# Side-chain replacements in a minibinder against a C_GCAxxG_C_C family protein

The target was a C_GCAxxG_C_C family protein from Spirochaetota.

Target sequence: MQEEYVKRAMQLRKEGCNCAQAVACTFCDEVGLSEQTLFSVMEGFGGGMGAHQATCGAVSGAVAVVGLLTSKGSVEAATKSLSYSRSAAILTEFLDKNGSLVCKDLLGDETGHVLQTCDGCVEDAVRMVHNLLQKAIKENN

Starting minibinder sequence: GLEGLSDEEIQALLRAILAEMRERRKDASPEMAKLHDEARELARKSPRLAKYIRNAVVSKQRSVEAGSSVDHAVIDARDILDGLAILAAQ

Predicted starting complex, target first:
């Protein structure tokens, strides 16, 4: 079950999606948006938002999915605190496993030491989002 | 950032980056080697972008050596380099 999501993300990478697009588009059905829409939204988050300068694209994709799964789309629905809690949980787990959230650190741009590979970041993010989705389903039952 | 560096310091950094890329090219796949050649040419024309240009290619090669797909790395490096080339032309 979880492995099917990881395989889908790797197939999207093979088709030309960047890391952010691959993570987010893997969950199109769950978030209720077209693959085309998520592709466009996430396009600029690839490559660590400007040539490795900022957040890992896989992490950005995961946060986008968390927001889409959580938000009810209005200030009045007041879903921000749950979205922040879930994003913090994802980022905490990714940081604990990999040692950084920043593309250049993960890839070793200055250190020469890879903390996690690009494909490994995508796999990690997909697994963490899938786990969160499963936990959210159980809490609703 | 390079804002505090003299022109001479920027050229010294460029020379170090080009030397690193030349050495790393020796272990690159044919597709990555083409990207190395293009990247080094771009860096010579745009010294203030040289570290981002190096990172686009060298760091993706390092990810491949650590087990990432070469096809994914080539796509990523190509996309980043093309974006940097557009930026450099402005």
């Amino acid at each position: 079950m979880q492995e099917e999501y990881v395989k889908r993300a790797m197939q999207l990478r093979k088709e030309g999606c960047n890391c952010a697009q691959a993570v987010a588009c893997t969950f199109c059905d769950e978030v209720g948006l077209s693959e085309q829409t998520l592709f466009s939204v996430m396009e600029g988050f690839g490559g660590g938002m400007g040539a490795h300068q900022a957040t890992c694209g896989a992490v950005s994709g995961a946060v986008a999915v968390v927001g889409l799964l959580t938000s009810k789309g209005s200030v009045e629905a007041a879903t921000k605190s749950l979205s922040y809690s879930r994003s913090a949980a994802i980022l905490t787990e990714f940081l604990d496993k990999n040692g950084s959230l920043v593309c250049k650190d993960l890839l070793g741009d200055e250190t020469g030491h890879v903390l996690q590979t690009c494909d490994g970041c995508v796999e990690d993010a997909v697994r963490m989002v899938h786990n969160l989705l499963q936990k959210a389903i159980k809490e609703n039952n | 950032g390079l804002e505090g560096l003299s022109d001479e310091e920027i050229q010294a950094l460029l020379r170090a980056i080009l030397a690193e890329m030349r050495e790393r090219r020796k272990d690159a796949s044919p597709e990555m080697a083409k990207l190395h050649d293009e990247a080094r040419e771009l860096a010579r024309k745009s010294p203030r972008l040289a570290k981002y240009i190096r990172n686009a290619v060298v760091s993706k090669q390092r990810s491949v050596e650590a087990g990432s797909s070469v096809d994914h790395a080539v796509i990523d490096a190509r996309d980043i380099l093309d974006g940097l080339a557009i930026l450099a032309a402005q």

All structures and binding outcomes described here were predicted by computation, and none was measured.

## 1. Position 69

Aspartate in place of Ser69, in a binder loop, was predicted to be neutral. Both residues hydrogen-bonded to target Asp119 through their own backbone, which may explain why the side chain mattered little. Elsewhere, binder Arg62 lost a backbone hydrogen bond to target Leu107, and binder Ser68 stopped resting against Asp119. The starting design was retained.

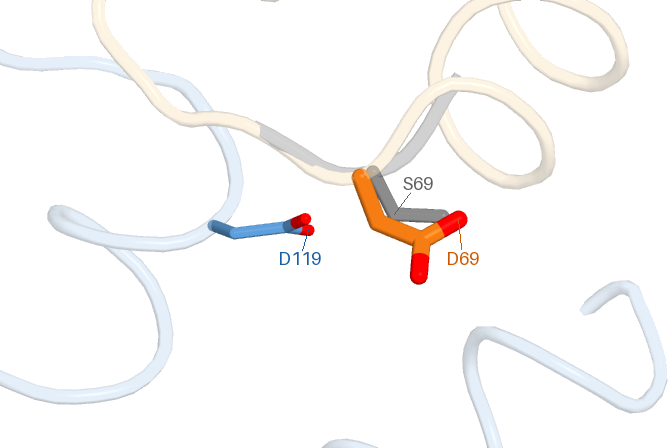
Aspartate in place of binder Ser69 near target Asp119, with the old side chain in gray, the new one in orange and the target in blue. Each close-up shows one of several predicted models, with close polar atoms joined by dashes; the text goes by what most predictions agree on, which may be fewer bonds.

## 2. Positions 60 and 75

With tyrosine in place of Lys60 in binder helix 3 and arginine in place of Ile75 in helix 4, predicted affinity increased. Lys60 had lain against target Cys118, whereas the tyrosine met target His52 and Leu107 and hydrogen-bonded to His52. An aromatic ring bearing a hydroxyl plausibly suits this partly polar, partly hydrophobic patch.

Ile75 had touched target Gly16, while the arginine formed a hydrogen bond to the backbone of target Lys14. The gain could not be assigned to either replacement alone, and both were carried forward.

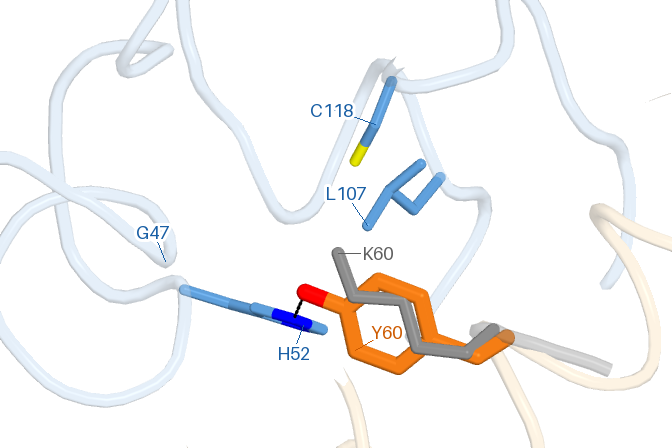
Tyrosine in place of binder Lys60, with target Gly47, His52, Leu107 and Cys118.

## 3. Position 68

Glutamine in place of the binder's loop residue Ser68 was predicted to be beneficial. The serine had contacted target Thr117 and hydrogen-bonded to target Asp119. Glutamine kept these interactions, settled against Asp119 and added hydrogen bonds to the target backbone at Cys118 and Asp119. Its longer reach and its amide, which can both donate and accept hydrogen bonds, probably accounted for the gain. Gln68 joined the best design so far.

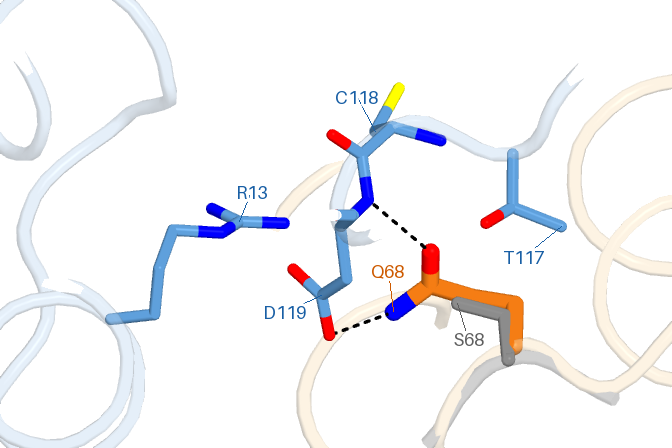
Glutamine in place of binder Ser68, with target Arg13, Thr117, Cys118 and Asp119.

## 4. Position 76

Predicted affinity decreased sharply with leucine in place of Asp76 in binder helix 4. The aspartate had formed a salt bridge with target Arg13. Leucine lay against Arg13 and target Cys118 but offered no countercharge, and nonpolar contact was apparently a poor substitute for the ion pair. Asp76 was kept.

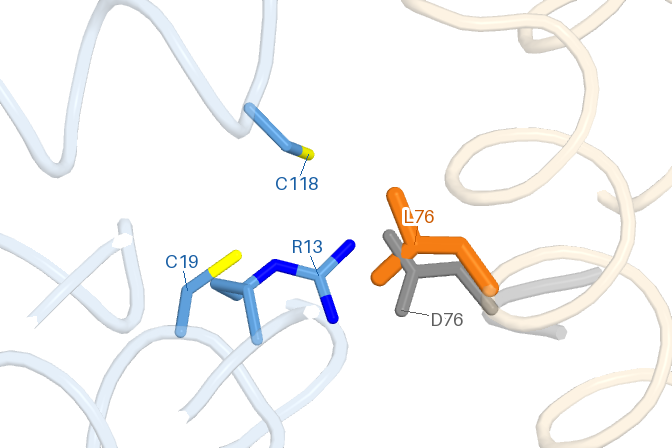
Leucine in place of binder Asp76, with target Arg13, Cys19 and Cys118.

## 5. Positions 59 and 68

A variant with alanine in place of Ser59 in binder helix 3 and serine in place of Gln68 came out far behind in the prediction. Lacking a hydroxyl, alanine gave up the hydrogen bond to target Asp109 and touched target Leu107 instead. Ser68 hydrogen-bonded to target Thr117 but lost the glutamine's hold on target Cys118 and Asp119. Either loss could have contributed, and neither replacement was adopted.

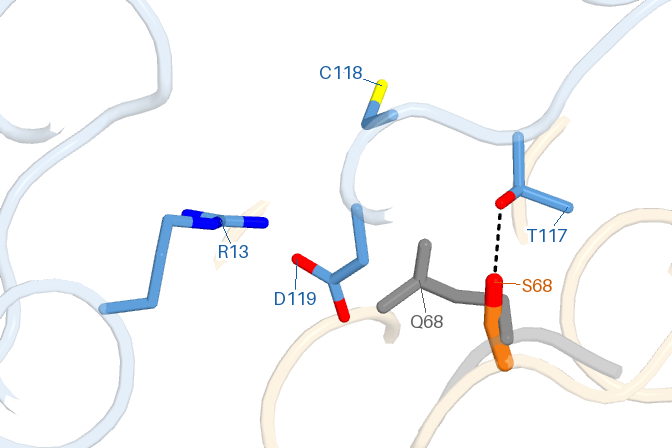
Serine in place of binder Gln68, with target Arg13, Thr117, Cys118 and Asp119.

## 6. Position 56

Serine in place of Ala56, in binder helix 3, was predicted to be tolerated, with no clear gain or loss. Neither residue made a lasting contact with the target, so the added hydroxyl presumably had no partner there. The best design so far was unchanged.

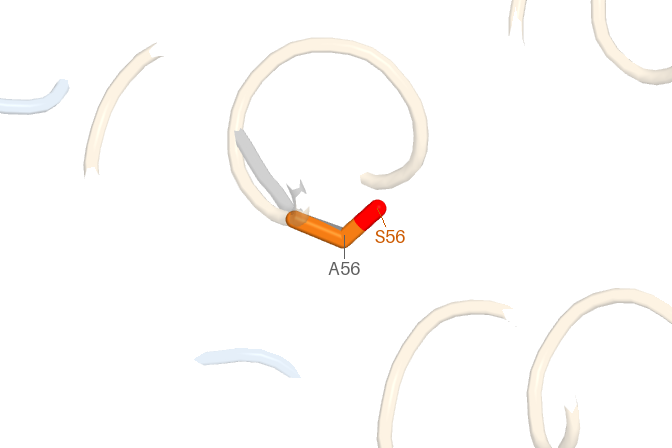
Serine in place of binder Ala56, with no target residue near enough to be drawn.

## 7. Positions 27 and 68

Glutamate in place of Asp27, together with serine in place of Gln68, was predicted to be deleterious. Position 27, in binder helix 1, did not engage the target consistently with either residue. Binder Ser68 touched and hydrogen-bonded to target Thr117, but the links to target Cys118 and Asp119 disappeared, making the shorter loop residue the likelier cause. The penalty was smaller than in variant 5, suggesting that Ala59 had carried a cost of its own. The pair was discarded.

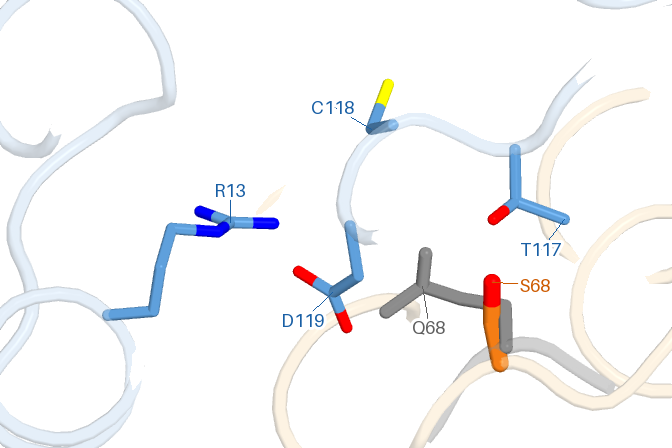
Serine in place of binder Gln68, beside target Arg13, Thr117, Cys118 and Asp119.

## 8. Positions 52 and 72

Lysine in place of Tyr52 in binder helix 3 and glutamate in place of His72 in helix 4 left predicted affinity about the same. Lysine covered target Ala51 and Gln53 as the tyrosine had, perhaps using its aliphatic stem.

Glu72 stayed against target Arg13 and Lys14 but lost the histidine's hydrogen bond to target Asp119 and brought a like charge close to it. Binder Gln68 also lost its bond to the backbone of target Cys118. The contacts did not explain why these changes went unpenalized. Neither replacement was kept.

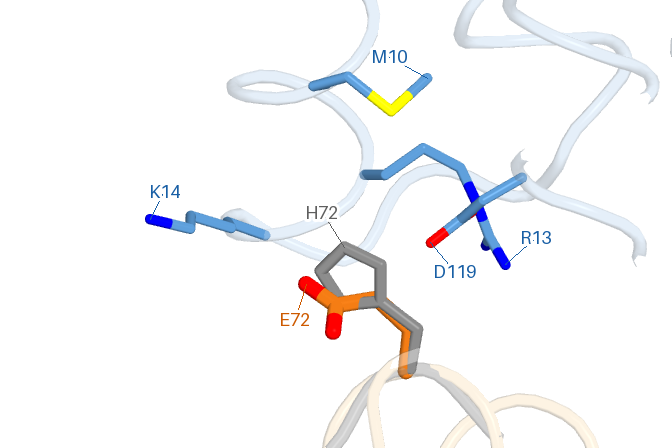
Glutamate in place of binder His72, with target Met10, Arg13, Lys14 and Asp119.

## 9. Positions 72 and 76

Combining glutamate in place of His72 with glycine in place of Asp76 was predicted to be damaging. Glycine removed the binder's original salt bridge to target Arg13, and it also tends to destabilize helices. Glu72 now paired with Arg13 and hydrogen-bonded to the backbone of target Lys14, but the histidine's bond to target Asp119 was gone. The relocated salt bridge may have compensated in part. His72 and Asp76 remained.

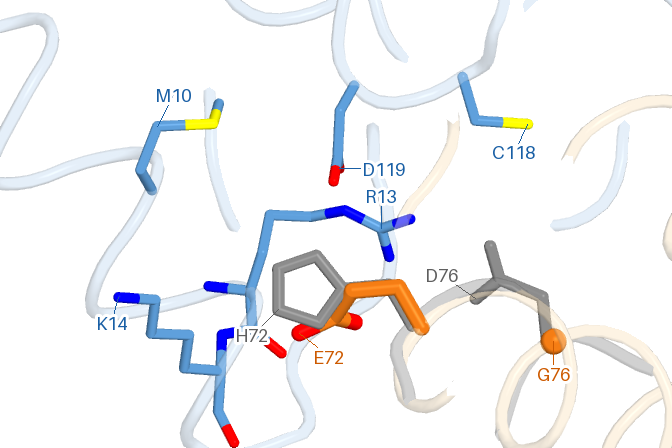
Glutamate in place of binder His72 and glycine in place of binder Asp76, with target Met10, Arg13, Lys14, Cys118 and Asp119.

## 10. Positions 68 and 76

With aspartate in place of Gln68 and glycine in place of Asp76, the binder fell far behind in the prediction. Asp68 preserved the hydrogen bonds to the target backbone at Cys118 and Asp119, but it faced the Asp119 side chain with a like charge and no longer bonded to it. Gly76 again abandoned target Arg13, this time with no substitute salt bridge. The two electrostatic changes probably compounded each other, and the variant was dropped.

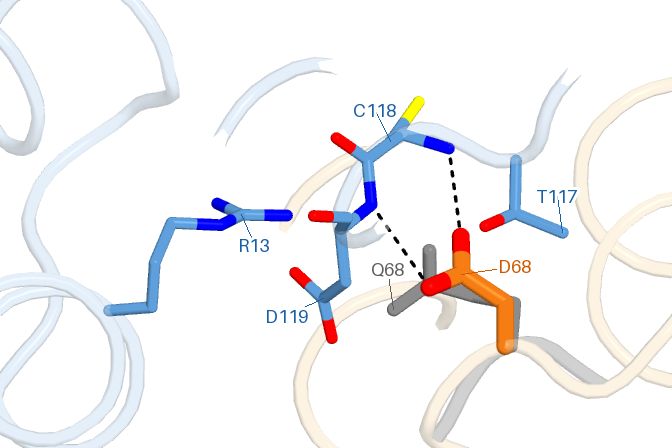
Aspartate in place of binder Gln68, with target Arg13, Thr117, Cys118 and Asp119.

## 11. Position 68

On its own, aspartate in place of binder Gln68 decreased predicted affinity. The bonds to the target backbone at Cys118 and Asp119 survived, so the likely cause was the exchange of a side-chain hydrogen bond to Asp119 for repulsion between carboxylates. The decrease was smaller than in variant 10, which differed only by Gly76, indicating a separate cost for removing binder Asp76. Glutamine was retained.

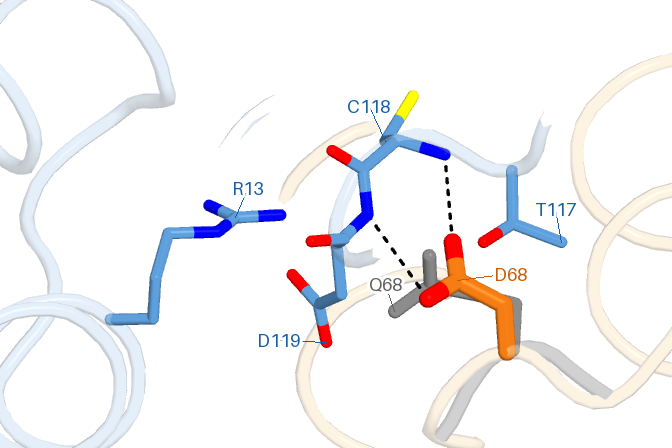
Aspartate in place of binder Gln68, beside target Arg13, Thr117, Cys118 and Asp119.

## 12. Position 62

Lysine in place of Arg62, in binder helix 3, came out level in the prediction. Arginine had rested on Gly112 and Val114 in a target loop, whereas lysine reached only Gly112. Another long, basic side chain seemed sufficient here, but it brought no advantage and Arg62 stayed.

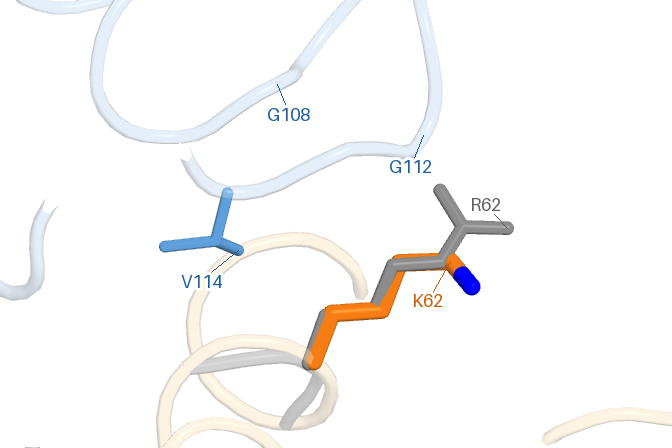
Lysine in place of binder Arg62, with target Gly108, Gly112 and Val114.

## 13. Position 72

Tyrosine in place of binder His72 was predicted to be deleterious. The new ring still contacted target Arg13, Lys14 and Asp119 but made no hydrogen bond to Asp119. That bond had also been missing from the neutral variant 8, so its loss was at most a partial explanation, and the larger ring may have fitted less well. The replacement was not carried forward.

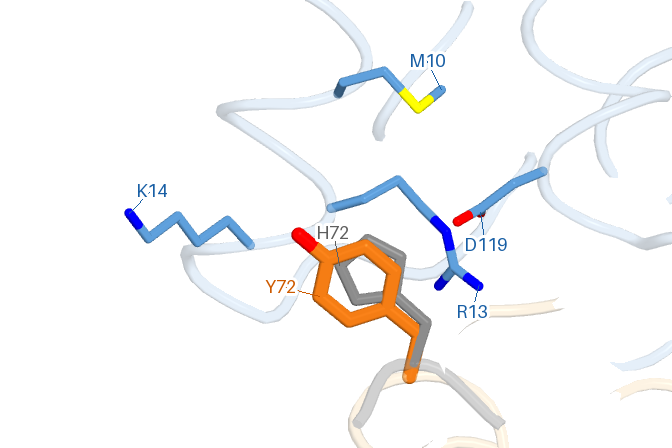
Tyrosine in place of binder His72, with target Met10, Arg13, Lys14 and Asp119.

## 14. Position 59

Lysine in place of binder Ser59 was predicted to be severely damaging. Serine had hydrogen-bonded to target Asp109. Although lysine might seem a natural partner for that carboxylate, the variant could not be placed reliably on the target, leaving its contacts unknown. One possibility was that the site had room only for a short side chain. Ser59 was kept.

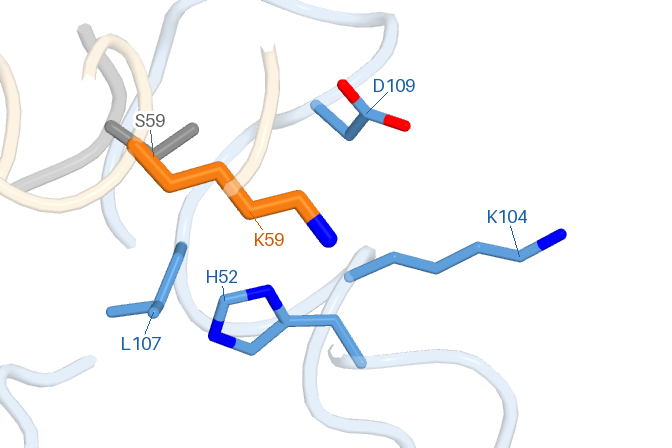
Lysine in place of binder Ser59, with target His52, Lys104, Leu107 and Asp109.

## 15. Positions 2 and 69

Glutamate in place of Leu2 and aspartate in place of Ser69, both in binder loops, came out ahead in the prediction. Position 2 had no persistent contact with the target before or after, and position 69 only grazed target Asp119 with either residue. The contacts therefore did not explain the gain. Asp69 had been neutral in variant 1, but in a different background, so Glu2 could not be given sole credit. Both replacements entered the best design so far.

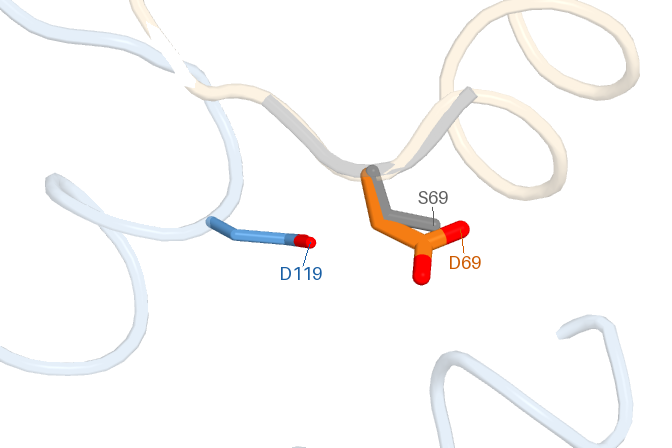
Aspartate in place of binder Ser69, with target Asp119.

## 16. Positions 69 and 76

Predicted affinity decreased with histidine in place of Asp69 and glutamine in place of Asp76. Binder position 69 remained in only marginal contact with target Asp119. Gln76 lay against target Arg13 and Cys118 and hydrogen-bonded to Arg13, but a neutral amide cannot form a salt bridge. Loss of that charge fitted the earlier results at position 76, although a contribution from His69 could not be excluded. Both aspartates were retained.

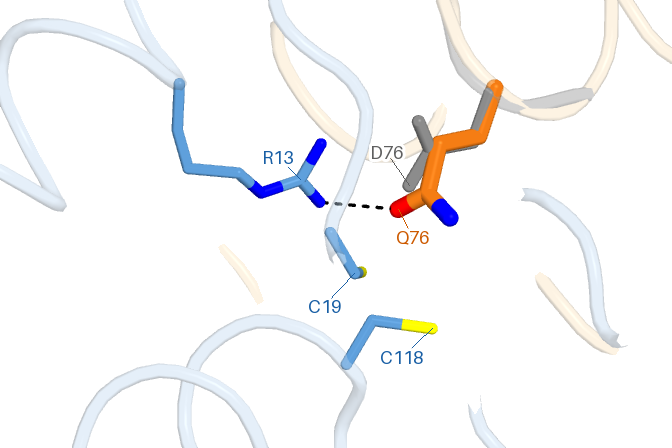
Glutamine in place of binder Asp76, with target Arg13, Cys19 and Cys118.

## 17. Positions 55 and 75

The variant with lysine in place of Asn55 in binder helix 3 and glutamine in place of Arg75 in helix 4 came out behind in the prediction. Lysine still touched target Asp109 but lost the asparagine's hydrogen bond and formed no salt bridge in return.

In the best design so far, Arg75 hydrogen-bonded to the target backbone at Arg13 and Lys14. Glutamine bonded to the backbone of target Cys17 instead, while keeping the contact with target Gly16. Either change in hydrogen bonding might have been responsible, and neither replacement was adopted.

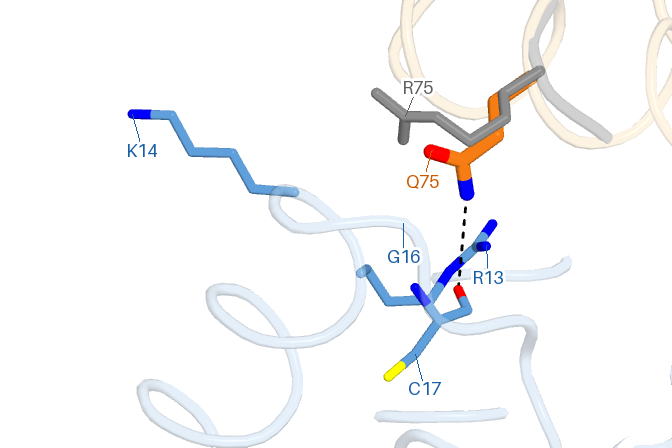
Glutamine in place of binder Arg75, with target Arg13, Lys14, Gly16 and Cys17.

## The final design and what the predictions favored

Variant 15 was the best design overall and came out far ahead of the starting design in the prediction, with a confidently modelled interface. It carried the replacements Glu2, Tyr60, Gln68, Asp69 and Arg75.

Final sequence: GEEGLSDEEIQALLRAILAEMRERRKDASPEMAKLHDEARELARKSPRLAKYIRNAVVSYQRSVEAGQDVDHAVRDARDILDGLAILAAQ

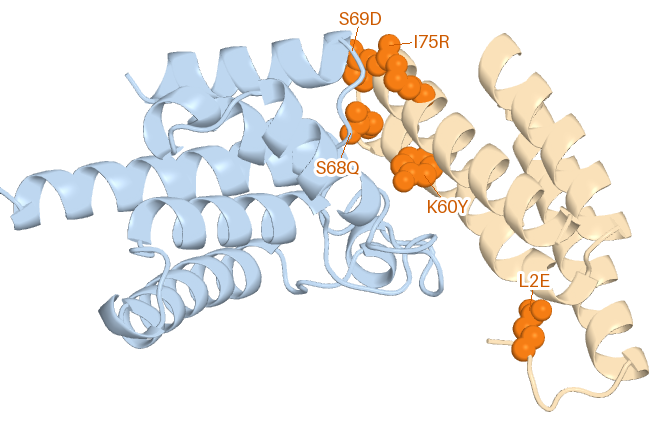
The whole final complex, with the target in pale blue, the binder in pale orange and the side chains that differ from the start as orange spheres.

The predictions favored a binder that met the target's charged side chains and exposed backbone with well-matched polar groups from helices 3 and 4 and the loop between them. The clearest preferences were for aspartate at binder position 76, paired with target Arg13, and glutamine at position 68, bonded to target Cys118 and Asp119. A small hydrogen-bonding residue, serine, was favored at position 59, facing target Asp109, and histidine was preferred to tyrosine at position 72.

Support for other positions came only from paired replacements. These favored binder Tyr60 against target His52 and Leu107, binder Arg75 along the target backbone at Arg13 and Lys14, and binder Asn55 beside target Asp109. Binder positions 52 and 62 appeared more permissive and accepted lysine. Nonpolar contacts from binder Ala66 to target Val114, and from binder Ile80 to target Gly47 and Ala51, completed the interface but were never varied.

The predictions argued against removing the negative charge at binder position 76, shortening Gln68 to serine or making it acidic, and placing lysine, or probably alanine, at position 59. Overall, they favored an acidic partner for target Arg13 and neutral hydrogen-bonding side chains of suitable length for target Asp109 and Asp119.